# How does a small protein hold a face that is both greasy and charged?

What should a binder offer a surface where exposed nonpolar side chains sit beside acids and bases? That is the problem posed by the thiol:disulfide interchange protein DsbA/DsbL from *Burkholderia ubonensis*, a member of a family that helps other proteins form disulfide bonds. Nonpolar groups call for shape and water exclusion, while charged groups call for partners of opposite sign. The binder here is a 72-residue minibinder.

Nothing here was measured at the bench: the structures and the binding effects are all computational predictions.

The target sequence is: MKKALHALLLSLTFATPLAHATPSVPVAGKDYDVVKAPTQPNEPDGKVEVTEFFWYGCPHCAEFEPVLEAWAKKEGKKIDLKRVPVPMSNAILPHSRMYYALSGLGASERLMPALFNAIAGHGVPLLTPENQAAFLEKYGIDKKTYLQAYQSMRVEADASRATKLVHDYGIDGVPTVIVNGRYETGPAYTGSFDGSVAVLDYLVDHVAQH

The starting binder sequence is: MEVEMAGIVDVQMTEDDKGNKVILVKLADGRIYRRTFSDDEDARKAFRYYAWGEREYRKKGYEAEVFFDENQ

Predicted structure:
């Protein structure tokens, strides 16, 4: 009786606390939320859609950008990283149009650091297409080409769609990341950029197992 | 709905007399804004953002996006 009881207790003690501690798993409602109105990503190659909602004037977005880019590079072809420039008010709608104009020219991602530095870092407004074109010319963007892109019907449609996405997902602020049109996370959930990357890793792997 | 970049210095959640969640957001300039939510999960999500904004303002001086109803 005493010998068998001690053997059982020792076995339970060794098996329970440390040897079977699981890695911290992100918790729904704490580290991420499931959005009420999920979208269906158009990813025919089976990539996981990862969408960052951002604004060029947001200091947290500026700090998060290199962290997110490094993570996205490490994930490689597993994900499709997209960005939605949030037009939270009519006053900053020109910044959303600038993103989409640059996206149409294949330049949006490479200009992200320069635009964060100018707008969030130094308070340069860049709220007119003429001021944007003058700034962007220094980075190899032809002024006439930019102004034509900015005024295009495609950019107008993209900016309108961004407004709708912000509303439909219930985006409270930036930066915010939506995984697979379903899971919401970001620094406001985790308190840190590295914590957000850990949650993104988890969510991408979770979606990929379907 | 209006949006402003503002320093958040305090955030409180309470209820109105109908049981709706009410978030009170105190700004660095002394203004207090309120948002009322009929859905508890929407309220919790918004509170998380504002609470994080308050901590970041205290720690780094960073302003955050604050949604205002036109007539609070």
């Amino acid at each position: 009786m005493k010998k068998a009881l001690h053997a059982l207790l020792l076995s339970l003690t060794f098996a329970t606390p440390l040897a079977h501690a699981t890695p911290s798993v992100p918790v729904a409602g704490k580290d991420y939320d499931v959005v009420k109105a999920p979208t269906q990503p158009n990813e025919p190659d089976g990539k996981v859609e990862v969408t960052e909602f951002f604004w060029y004037g947001c200091p947290h977005c500026a700090e998060f950008e290199p962290v997110l880019e490094a993570w996205a590079k490490k994930e490689g072809k597993k994900i499709d990283l997209k960005r939605v420039p949030v037009p939270m008010s009519n006053a900053i709608l020109p910044h959303s149009r600038m993103y989409y104009a640059l996206s149409g020219l294949g330049a949006s991602e490479r200009l992200m650091p320069a635009l964060f530095n100018a707008i969030a870092g130094h308070g340069v407004p860049l709220l007119t297409p003429e001021n944007q074109a003058a700034f962007l010319e220094k980075y190899g963007i032809d002024k006439k080409t930019y102004l034509q892109a900015y005024q295009s019907m495609r950019v107008e449609a993209d900016a309108s769609r961004a407004t709708k996405l912000v509303h439909d997902y219930g985006i409270d602020g930036v930066p915010t990341v939506i995984v697979n049109g379903r899971y919401e996370t970001g620094p406001a959930y985790t308190g840190s950029f590295d914590g957000s990357v850990a949650v993104l890793d988890y969510l991408v792997d979770h979606v990929a197992q379907h | 709905m209006e949006v402003e970049m503002a320093g958040i210095v305090d955030v409180q959640m309470t209820e109105d007399d109908k049981g709706n969640k009410v978030i009170l957001v105190k700004l660095a300039d002394g203004r207090i804004y309120r948002r009322t939510f009929s859905d508890d999960e929407d309220a919790r999500k918004a509170f998380r953002y504002y609470a994080w904004g308050e901590r970041e303002y205290r720690k780094k001086g960073y302003e955050a996006e604050v949604f205002f109803d036109e007539n609070q």

On the target, W55, M88, I92 and V174 supply much of the nonpolar surface, near C58 and H60. Around them lie the acids D33, E63, D172 and E184 and the base K36. In the starting model, the binder's first strand (V3, M5) and last strand (E65, F67) meet the nonpolar part. Its helix brings K45, R48, Y49, W52, E56 and K60 to the target, with R35 and D39 before the helix and Y62 after it.

Each design below changes the best design so far.

## 1. R35E, D42A and E65Y

What happens when binder strand residue R35 becomes glutamate, helix residue D42 becomes alanine and strand residue E65 becomes tyrosine? The combination is strongly disfavored by the calculation, and the starting design stays in place. Before the change, R35 forms a salt bridge with the target's D172, D42 forms one with K36, and E65 lies against M88 while hydrogen-bonding to the backbone of V174. Afterward the model offers no placement reliable enough to read new contacts from. R35E would set a negative charge near D172, a likely source of trouble, but the three substitutions cannot be separated here.

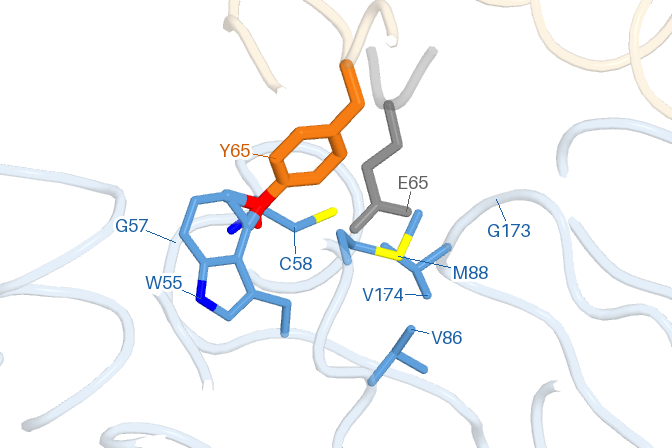
Close-up of E65Y, with the old side chain in gray, the new one in orange and target residues W55, G57, C58, V86, M88, G173 and V174 in blue. Throughout, dashed lines are the polar contacts of just the one model drawn; some don't hold up in repeat predictions, and the text doesn't count them.

## 2. W52Y

Can tyrosine replace the binder's helix residue W52? By the score, this design is far inferior to the best so far, so W52 remains. The tryptophan lies against H60, P187 and A188 of the target and hydrogen-bonds to the backbone of P187. Y52 still touches all three residues but loses that hydrogen bond. Nearby, binder K45 gives up its salt bridge with D172 and gains a hydrogen bond to the backbone of Y169. Tyrosine's smaller ring system probably fills this surface less well, even though the list of neighbors is unchanged.

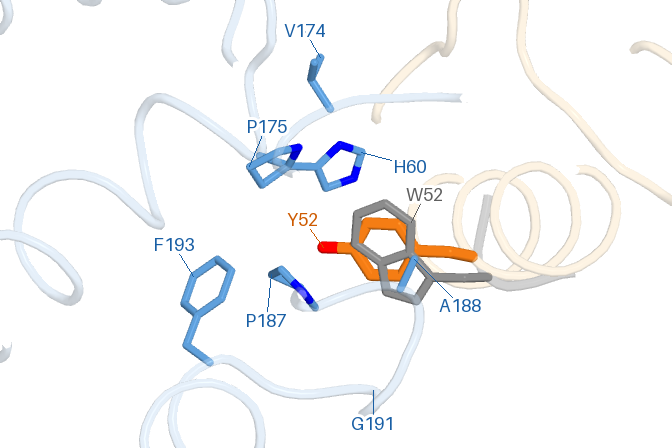
Close-up of W52Y with target residues H60, V174, P175, P187, A188, G191 and F193.

## 3. Y62F

Does the binder's Y62, in the loop after the helix, need its hydroxyl group? Y62F removes only that group, and the calculation disfavors it; Y62 is kept. Both side chains rest against the target's P59, H60 and E63, but only tyrosine also hydrogen-bonds to E63. K45 gains a hydrogen bond to the backbone of Y169. The lost polar contact may contribute to the poorer result, though these contacts alone do not prove it.

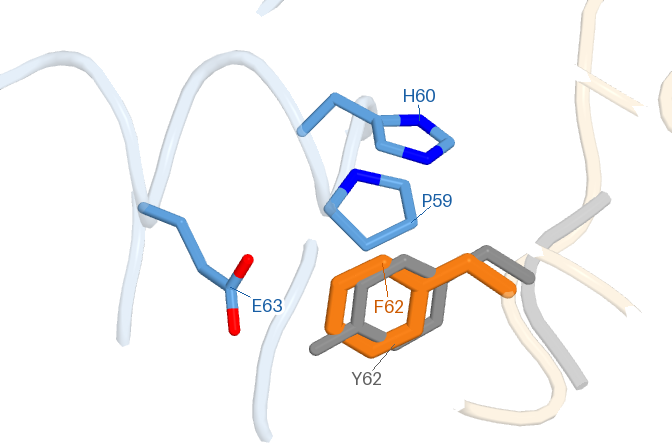
Close-up of Y62F with target residues P59, H60 and E63.

## 4. D39G, A46L and Y49P

What if loop residue D39 becomes glycine while, in the binder's helix, A46 becomes leucine and Y49 becomes proline? The result is far inferior by the score, and none of the three is carried forward. In the best design so far, D39 pairs with the target's K36, A46 only grazes D172, and Y49 covers D172 and G173. The new model is too uncertain to show what replaces these contacts. Proline often disrupts helices, so Y49P is a plausible culprit, but the design does not isolate it.

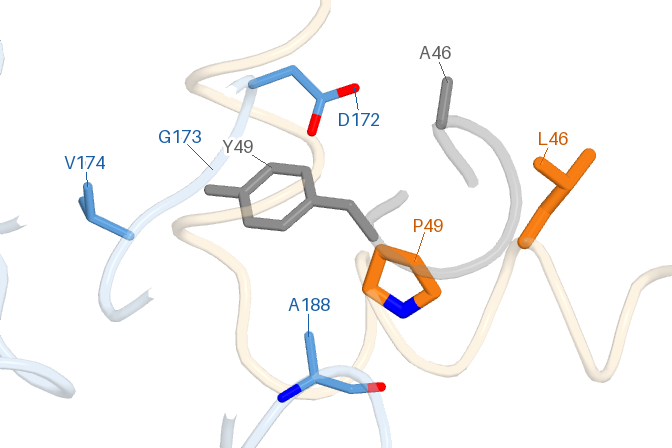
Close-up of Y49P and A46L with target residues D172, G173, V174 and A188.

## 5. Y49H, E63G and E65A

How does the binder respond when helix residue Y49 becomes histidine, loop residue E63 becomes glycine and strand residue E65 becomes alanine? This design is favored by the calculation and becomes the best so far, so all three substitutions carry forward. H49 keeps the contacts with the target's D172 and G173 and adds A188. G63 makes only marginal contact with P59 and H60, much as the glutamate did with H60.

At position 65, the glutamate's packing on M88 and its side-chain hydrogen bond to the V174 backbone give way to alanine packing on W55 and C58, with a backbone-to-backbone hydrogen bond to V174. Binder M1 now reaches M88, and V3 reaches W55 and I92, while Y62 no longer packs on the target's E63. Removing a charge beside nonpolar surface may help, but credit belongs to the set.

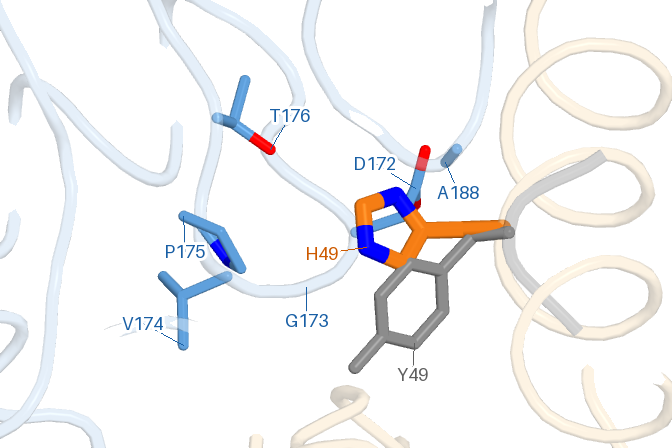
Close-up of Y49H with target residues D172, G173, V174, P175, T176 and A188.

## 6. M5L

Is leucine a good replacement for M5 on the binder's first strand? The score rates M5L superior, and L5 joins the best design so far. Both side chains pack on the target's W55 and P59, and no other contact is reported to change. The contact list therefore does not explain the gain; leucine's more compact, branched shape may simply suit this nonpolar spot.

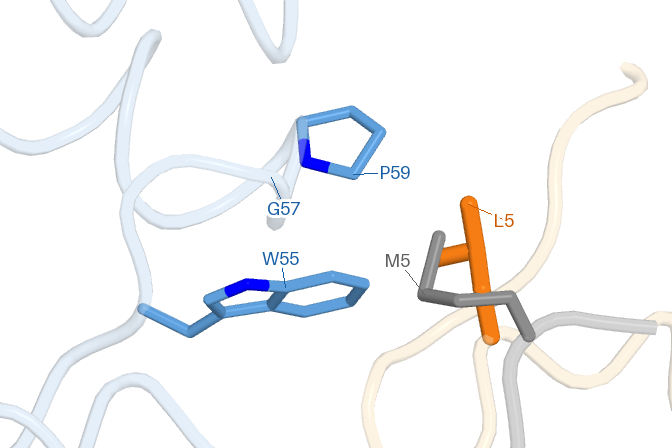
Close-up of M5L with target residues W55, G57 and P59.

## 7. R44K, H49S and A65V

Can the binder take lysine for R44 and serine for H49 in the helix, together with valine for A65 on the last strand? The calculation strongly disfavors this design, so R44, H49 and A65 stay. R44 had bonded to the backbone of G29 and formed a salt bridge with D33 on the target; K44 holds no lasting contact. H49 had covered D172, G173 and A188, whereas S49 only brushes D172 and A188. V65 keeps its neighbors W55 and C58, as well as the backbone pairing with V174, and adds packing on V174. That extra packing does not offset whatever the set loses, perhaps in part because serine is too small to replace histidine.

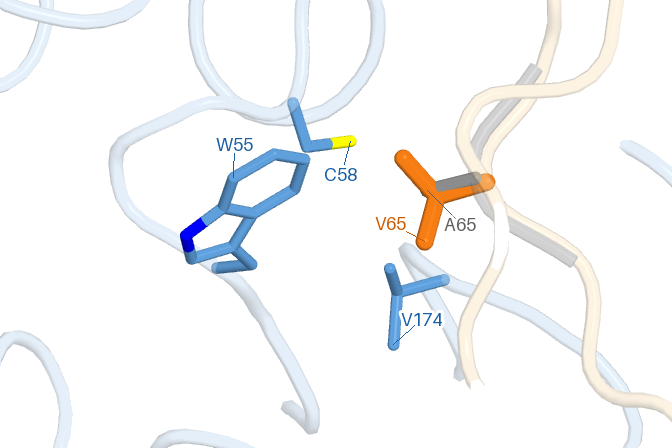
Close-up of A65V with target residues W55, C58 and V174.

## 8. E2M, V3L and F67I

What do three nonpolar replacements do on the binder's outer strands: E2M and V3L on the first, F67I on the last? Together they are superior by the score, and all three carry forward. M2, like E2, stays at the margin, near the target's M88 and S89. L3 packs on W55, V86, I92 and V174; it loses side-chain packing on M88 but gains a backbone-to-backbone hydrogen bond there.

F67 had spread over V86, M88, V166, I171, D172 and G173. I67 packs only on D172, though it keeps the backbone hydrogen bond to that residue. M1 now reaches H167. Leucine's larger nonpolar side chain may suit the region around W55, but no single substitution can claim the gain.

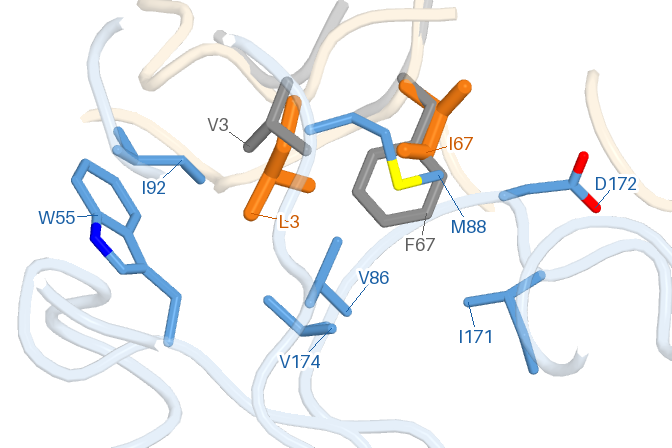
Close-up of F67I and V3L with target residues W55, V86, M88, I92, I171, D172 and V174.

## 9. D39E, R44A and V66I

Does the binder tolerate a longer acid at loop position 39, alanine at helix position 44 and isoleucine at strand position 66? This design is inferior by the score, and the previous residues remain. D39 loses its salt bridge with the target's K36 when it becomes glutamate, and A44 has none of R44's contacts with G29 and D33. I66 touches D172 and G173 only lightly, as V66 did.

Binder D42 also loses its salt bridge with K36 and now sits near the like-charged D33. The backbone of D40 gains a hydrogen bond to K36, and I67 gains packing on I171. The weaker charge pairing is a reasonable explanation for the group, not for any one member.

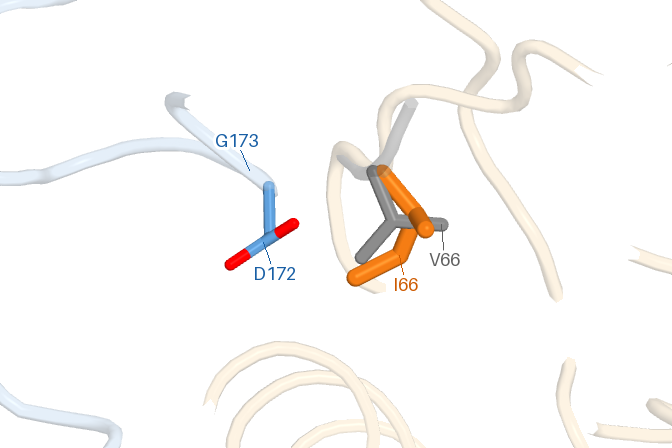
Close-up of V66I with target residues D172 and G173.

## 10. L5F, R44K and W52F

Could phenylalanine serve at binder positions 5 and 52, with lysine at 44? The combination is strongly disfavored by the calculation and is not adopted. F5 covers the target's W55 and P59, just as L5 does. K44 makes no steady contact, while R44 reaches G29 and D33. F52 still packs on H60, P187 and A188 but cannot make the tryptophan's hydrogen bond to the P187 backbone. Y62 gains packing on the target's E63, and L3 loses V174. The smaller, nonpolar ring at 52 is a likely handicap, in keeping with W52Y, but its share is not isolated.

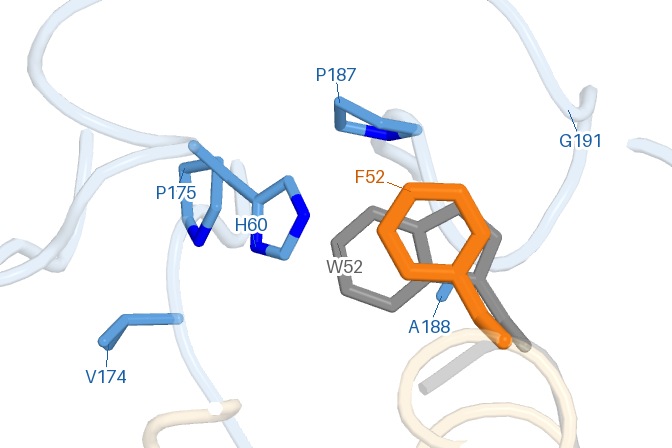
Close-up of W52F with target residues H60, V174, P175, P187, A188 and G191.

## 11. A64D

Would an acid at binder strand position 64 profit from the nearby H60 of the target? A64D does gain a partner, yet it is far inferior by the score, so A64 stays. The alanine merely skirts H60; the aspartate hydrogen-bonds to it and packs on it. Meanwhile W52 loses its hydrogen bond to the P187 backbone. The new contact may not repay the cost of placing a charged group at the interface and disturbing W52.

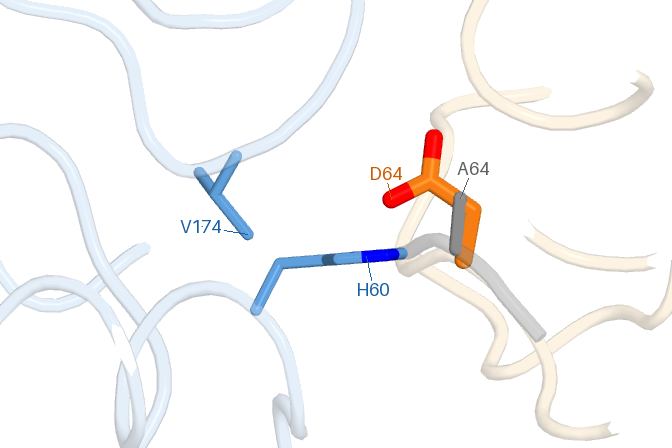
Close-up of A64D with target residues H60 and V174.

## 12. R48W, Y62F and E70K

What follows from exchanging the binder's helix residue R48 for tryptophan, loop residue Y62 for phenylalanine and E70, near the end of the chain, for lysine? The calculation strongly disfavors the set, and the best design so far is unchanged. R48 does several jobs: it hydrogen-bonds to the backbone of G29, forms a salt bridge with D33, and packs on A188 and Y189. Y62 packs on P59 and H60 and hydrogen-bonds to the target's E63, while E70 only skims S89. The new arrangement cannot be modelled with confidence. Tryptophan carries no positive charge to pair with D33, which may matter, but the blame remains shared.

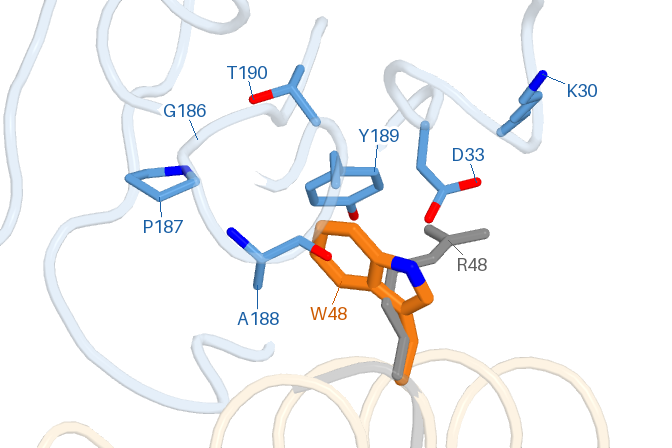
Close-up of R48W, with the variant laid onto the earlier design's pose, and target residues K30, D33, G186, P187, A188, Y189 and T190.

## 13. R35D

What does reversing the charge at binder strand position 35 do on its own? R35D is far inferior by the score, and R35 is retained. The arginine's salt bridge with the target's D172 disappears, and D35 finds no steady partner. The whole predicted pose shifts: M1 loses H167, while L3 loses its packing on V86 and its backbone pairing with M88. Repulsion between two negative charges is the likely reason, and it also fits the poor result of the earlier design containing R35E.

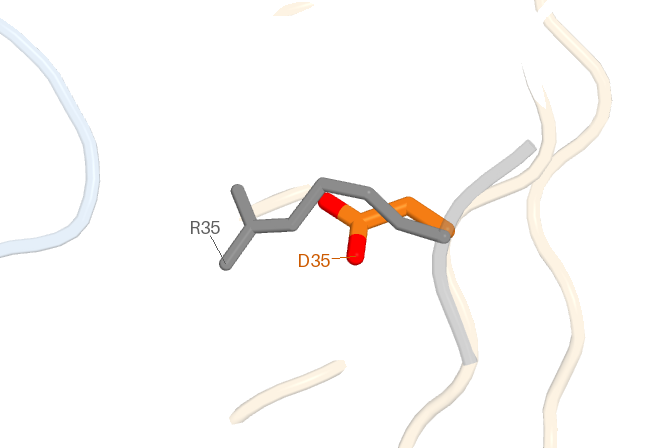
Close-up of R35D, with the old binder laid onto the new pose and no target residue close enough to be drawn.

## 14. E56R, G63Q and A65G

Can the binder accept arginine at helix position 56, glutamine at loop position 63 and glycine at strand position 65? The calculation disfavors this design, and E56, G63 and A65 stay. R56 keeps the hydrogen bond and packing with the target's H60 and adds a salt bridge with E63, but K60 loses its own salt bridge with that same acid. Q63 still makes only slight contact with P59 and H60. G65 keeps the backbone pairing with V174 but loses the packing on W55 and C58.

Elsewhere, R44 packs on G29, R48 bonds to the backbone of K30, and W52 reaches F193. Against that, L5 loses P59 and W52 loses its bond to the P187 backbone. Glycine's lack of a side chain may be part of the cost, though the set does not single it out.

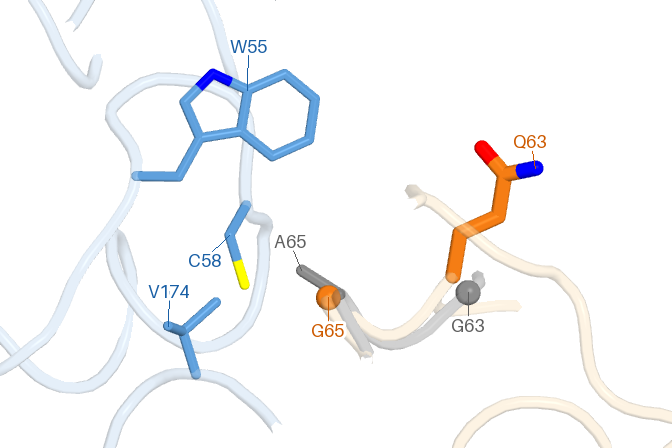
Close-up of A65G and G63Q with target residues W55, C58 and V174.

## 15. Y62I

Can a nonaromatic, nonpolar side chain do the work of the binder's Y62? By the score, Y62I is practically level with the best design so far, so it brings no improvement and Y62 is kept. I62 still packs on the target's P59 and H60 but lacks the hydrogen bond to E63, and K60 loses its salt bridge with E63. Nonpolar bulk may be enough to compensate here. That leaves the earlier setback with Y62F, tried on a different background, only partly explained: both replacements lose the hydrogen bond, yet they fare differently.

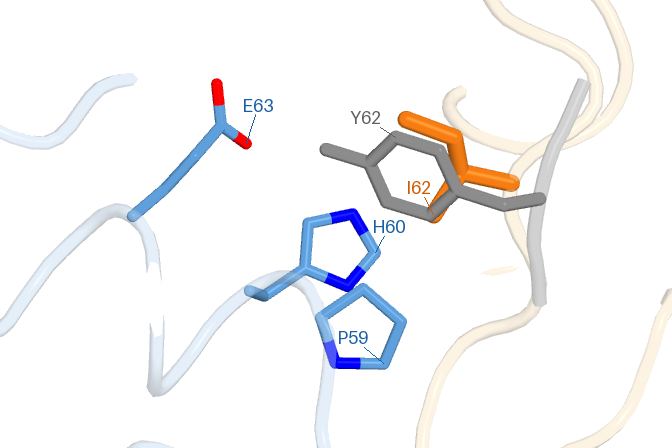
Close-up of Y62I with target residues P59, H60 and E63.

## 16. Y62S

And if binder position 62 becomes small and polar? Y62S is strongly disfavored by the calculation, and Y62 stays. S62 has no steady contact with the target, so the packing on P59 and H60 and the hydrogen bond to E63 all go. M1 also loses H167, and L3 loses V86 and its backbone pairing with M88. W52 gains F193 and V66 gains W55, but binder E56 now lies near the like-charged E63 of the target. Serine is probably too small to cover the surface that tyrosine or isoleucine can reach.

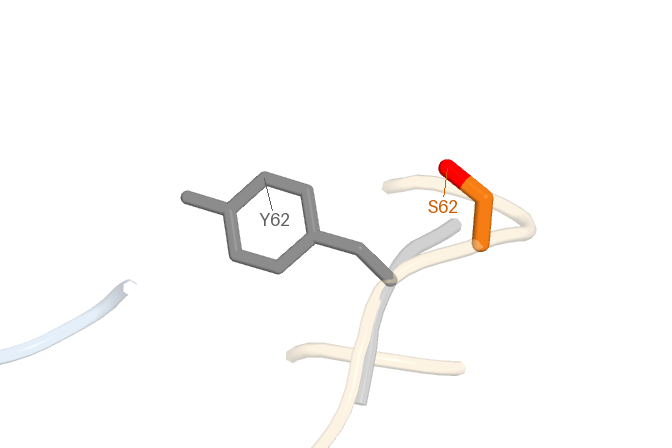
Close-up of Y62S, with the old binder laid onto the new pose and no target residue close enough to be drawn.

## What does this target want from a binder?

The best design overall carries E2M, V3L, M5L, Y49H, E63G, E65A and F67I. It is far superior to the starting design by the score, and its predicted interface is modelled with confidence.

The best binder sequence is: MMLELAGIVDVQMTEDDKGNKVILVKLADGRIYRRTFSDDEDARKAFRHYAWGEREYRKKGYGAAVIFDENQ

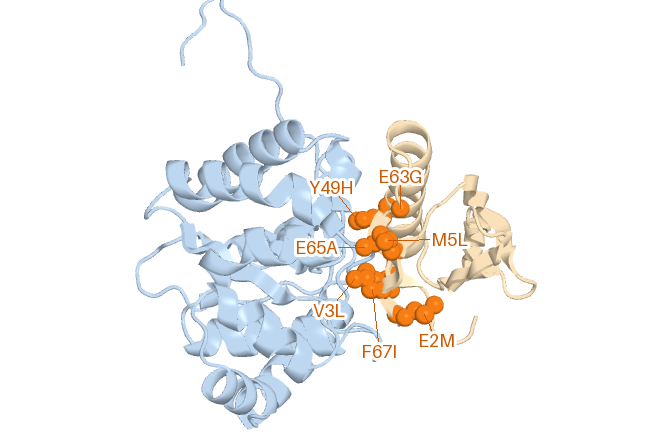
The whole final complex, with the target in pale blue, the binder in pale orange and the side chains that differ from the start shown as orange spheres.

The predictions favor a nonpolar edge on the binder's outer strands. L3 and L5 cover the area around the target's W55, and leucine at 5 is supported by a substitution made alone. A65 suits the tight space by W55 and C58; tyrosine, valine and glycine there all appear in disfavored designs, but always with other changes. I67 belongs to a favored set, so its own value is unproven.

Beside that edge, the predictions favor positive charge facing the target's acids. R35 opposite D172 has the clearest support, since reversing its charge alone is strongly disfavored. R44 and R48 both face D33, and every design that replaces either one fares worse, though never in isolation. D39 and D42 offer the matching negative charge to K36, with similarly shared evidence.

On the helix, W52 is the aromatic residue to keep: tyrosine alone is strongly disfavored, and phenylalanine fails within a set. H49 does well in its favored group. Position 62 needs enough side chain to cover P59 and H60; tyrosine and isoleucine score alike, phenylalanine is less certain, and serine is a poor choice.

What should be avoided? The predictions argue against an acid facing D172, an acid at position 64, and a small polar residue at 62. They also warn against counting contacts as if each were a gain: A64D adds a hydrogen bond and is still strongly disfavored, while M5L improves the score with the same neighbors.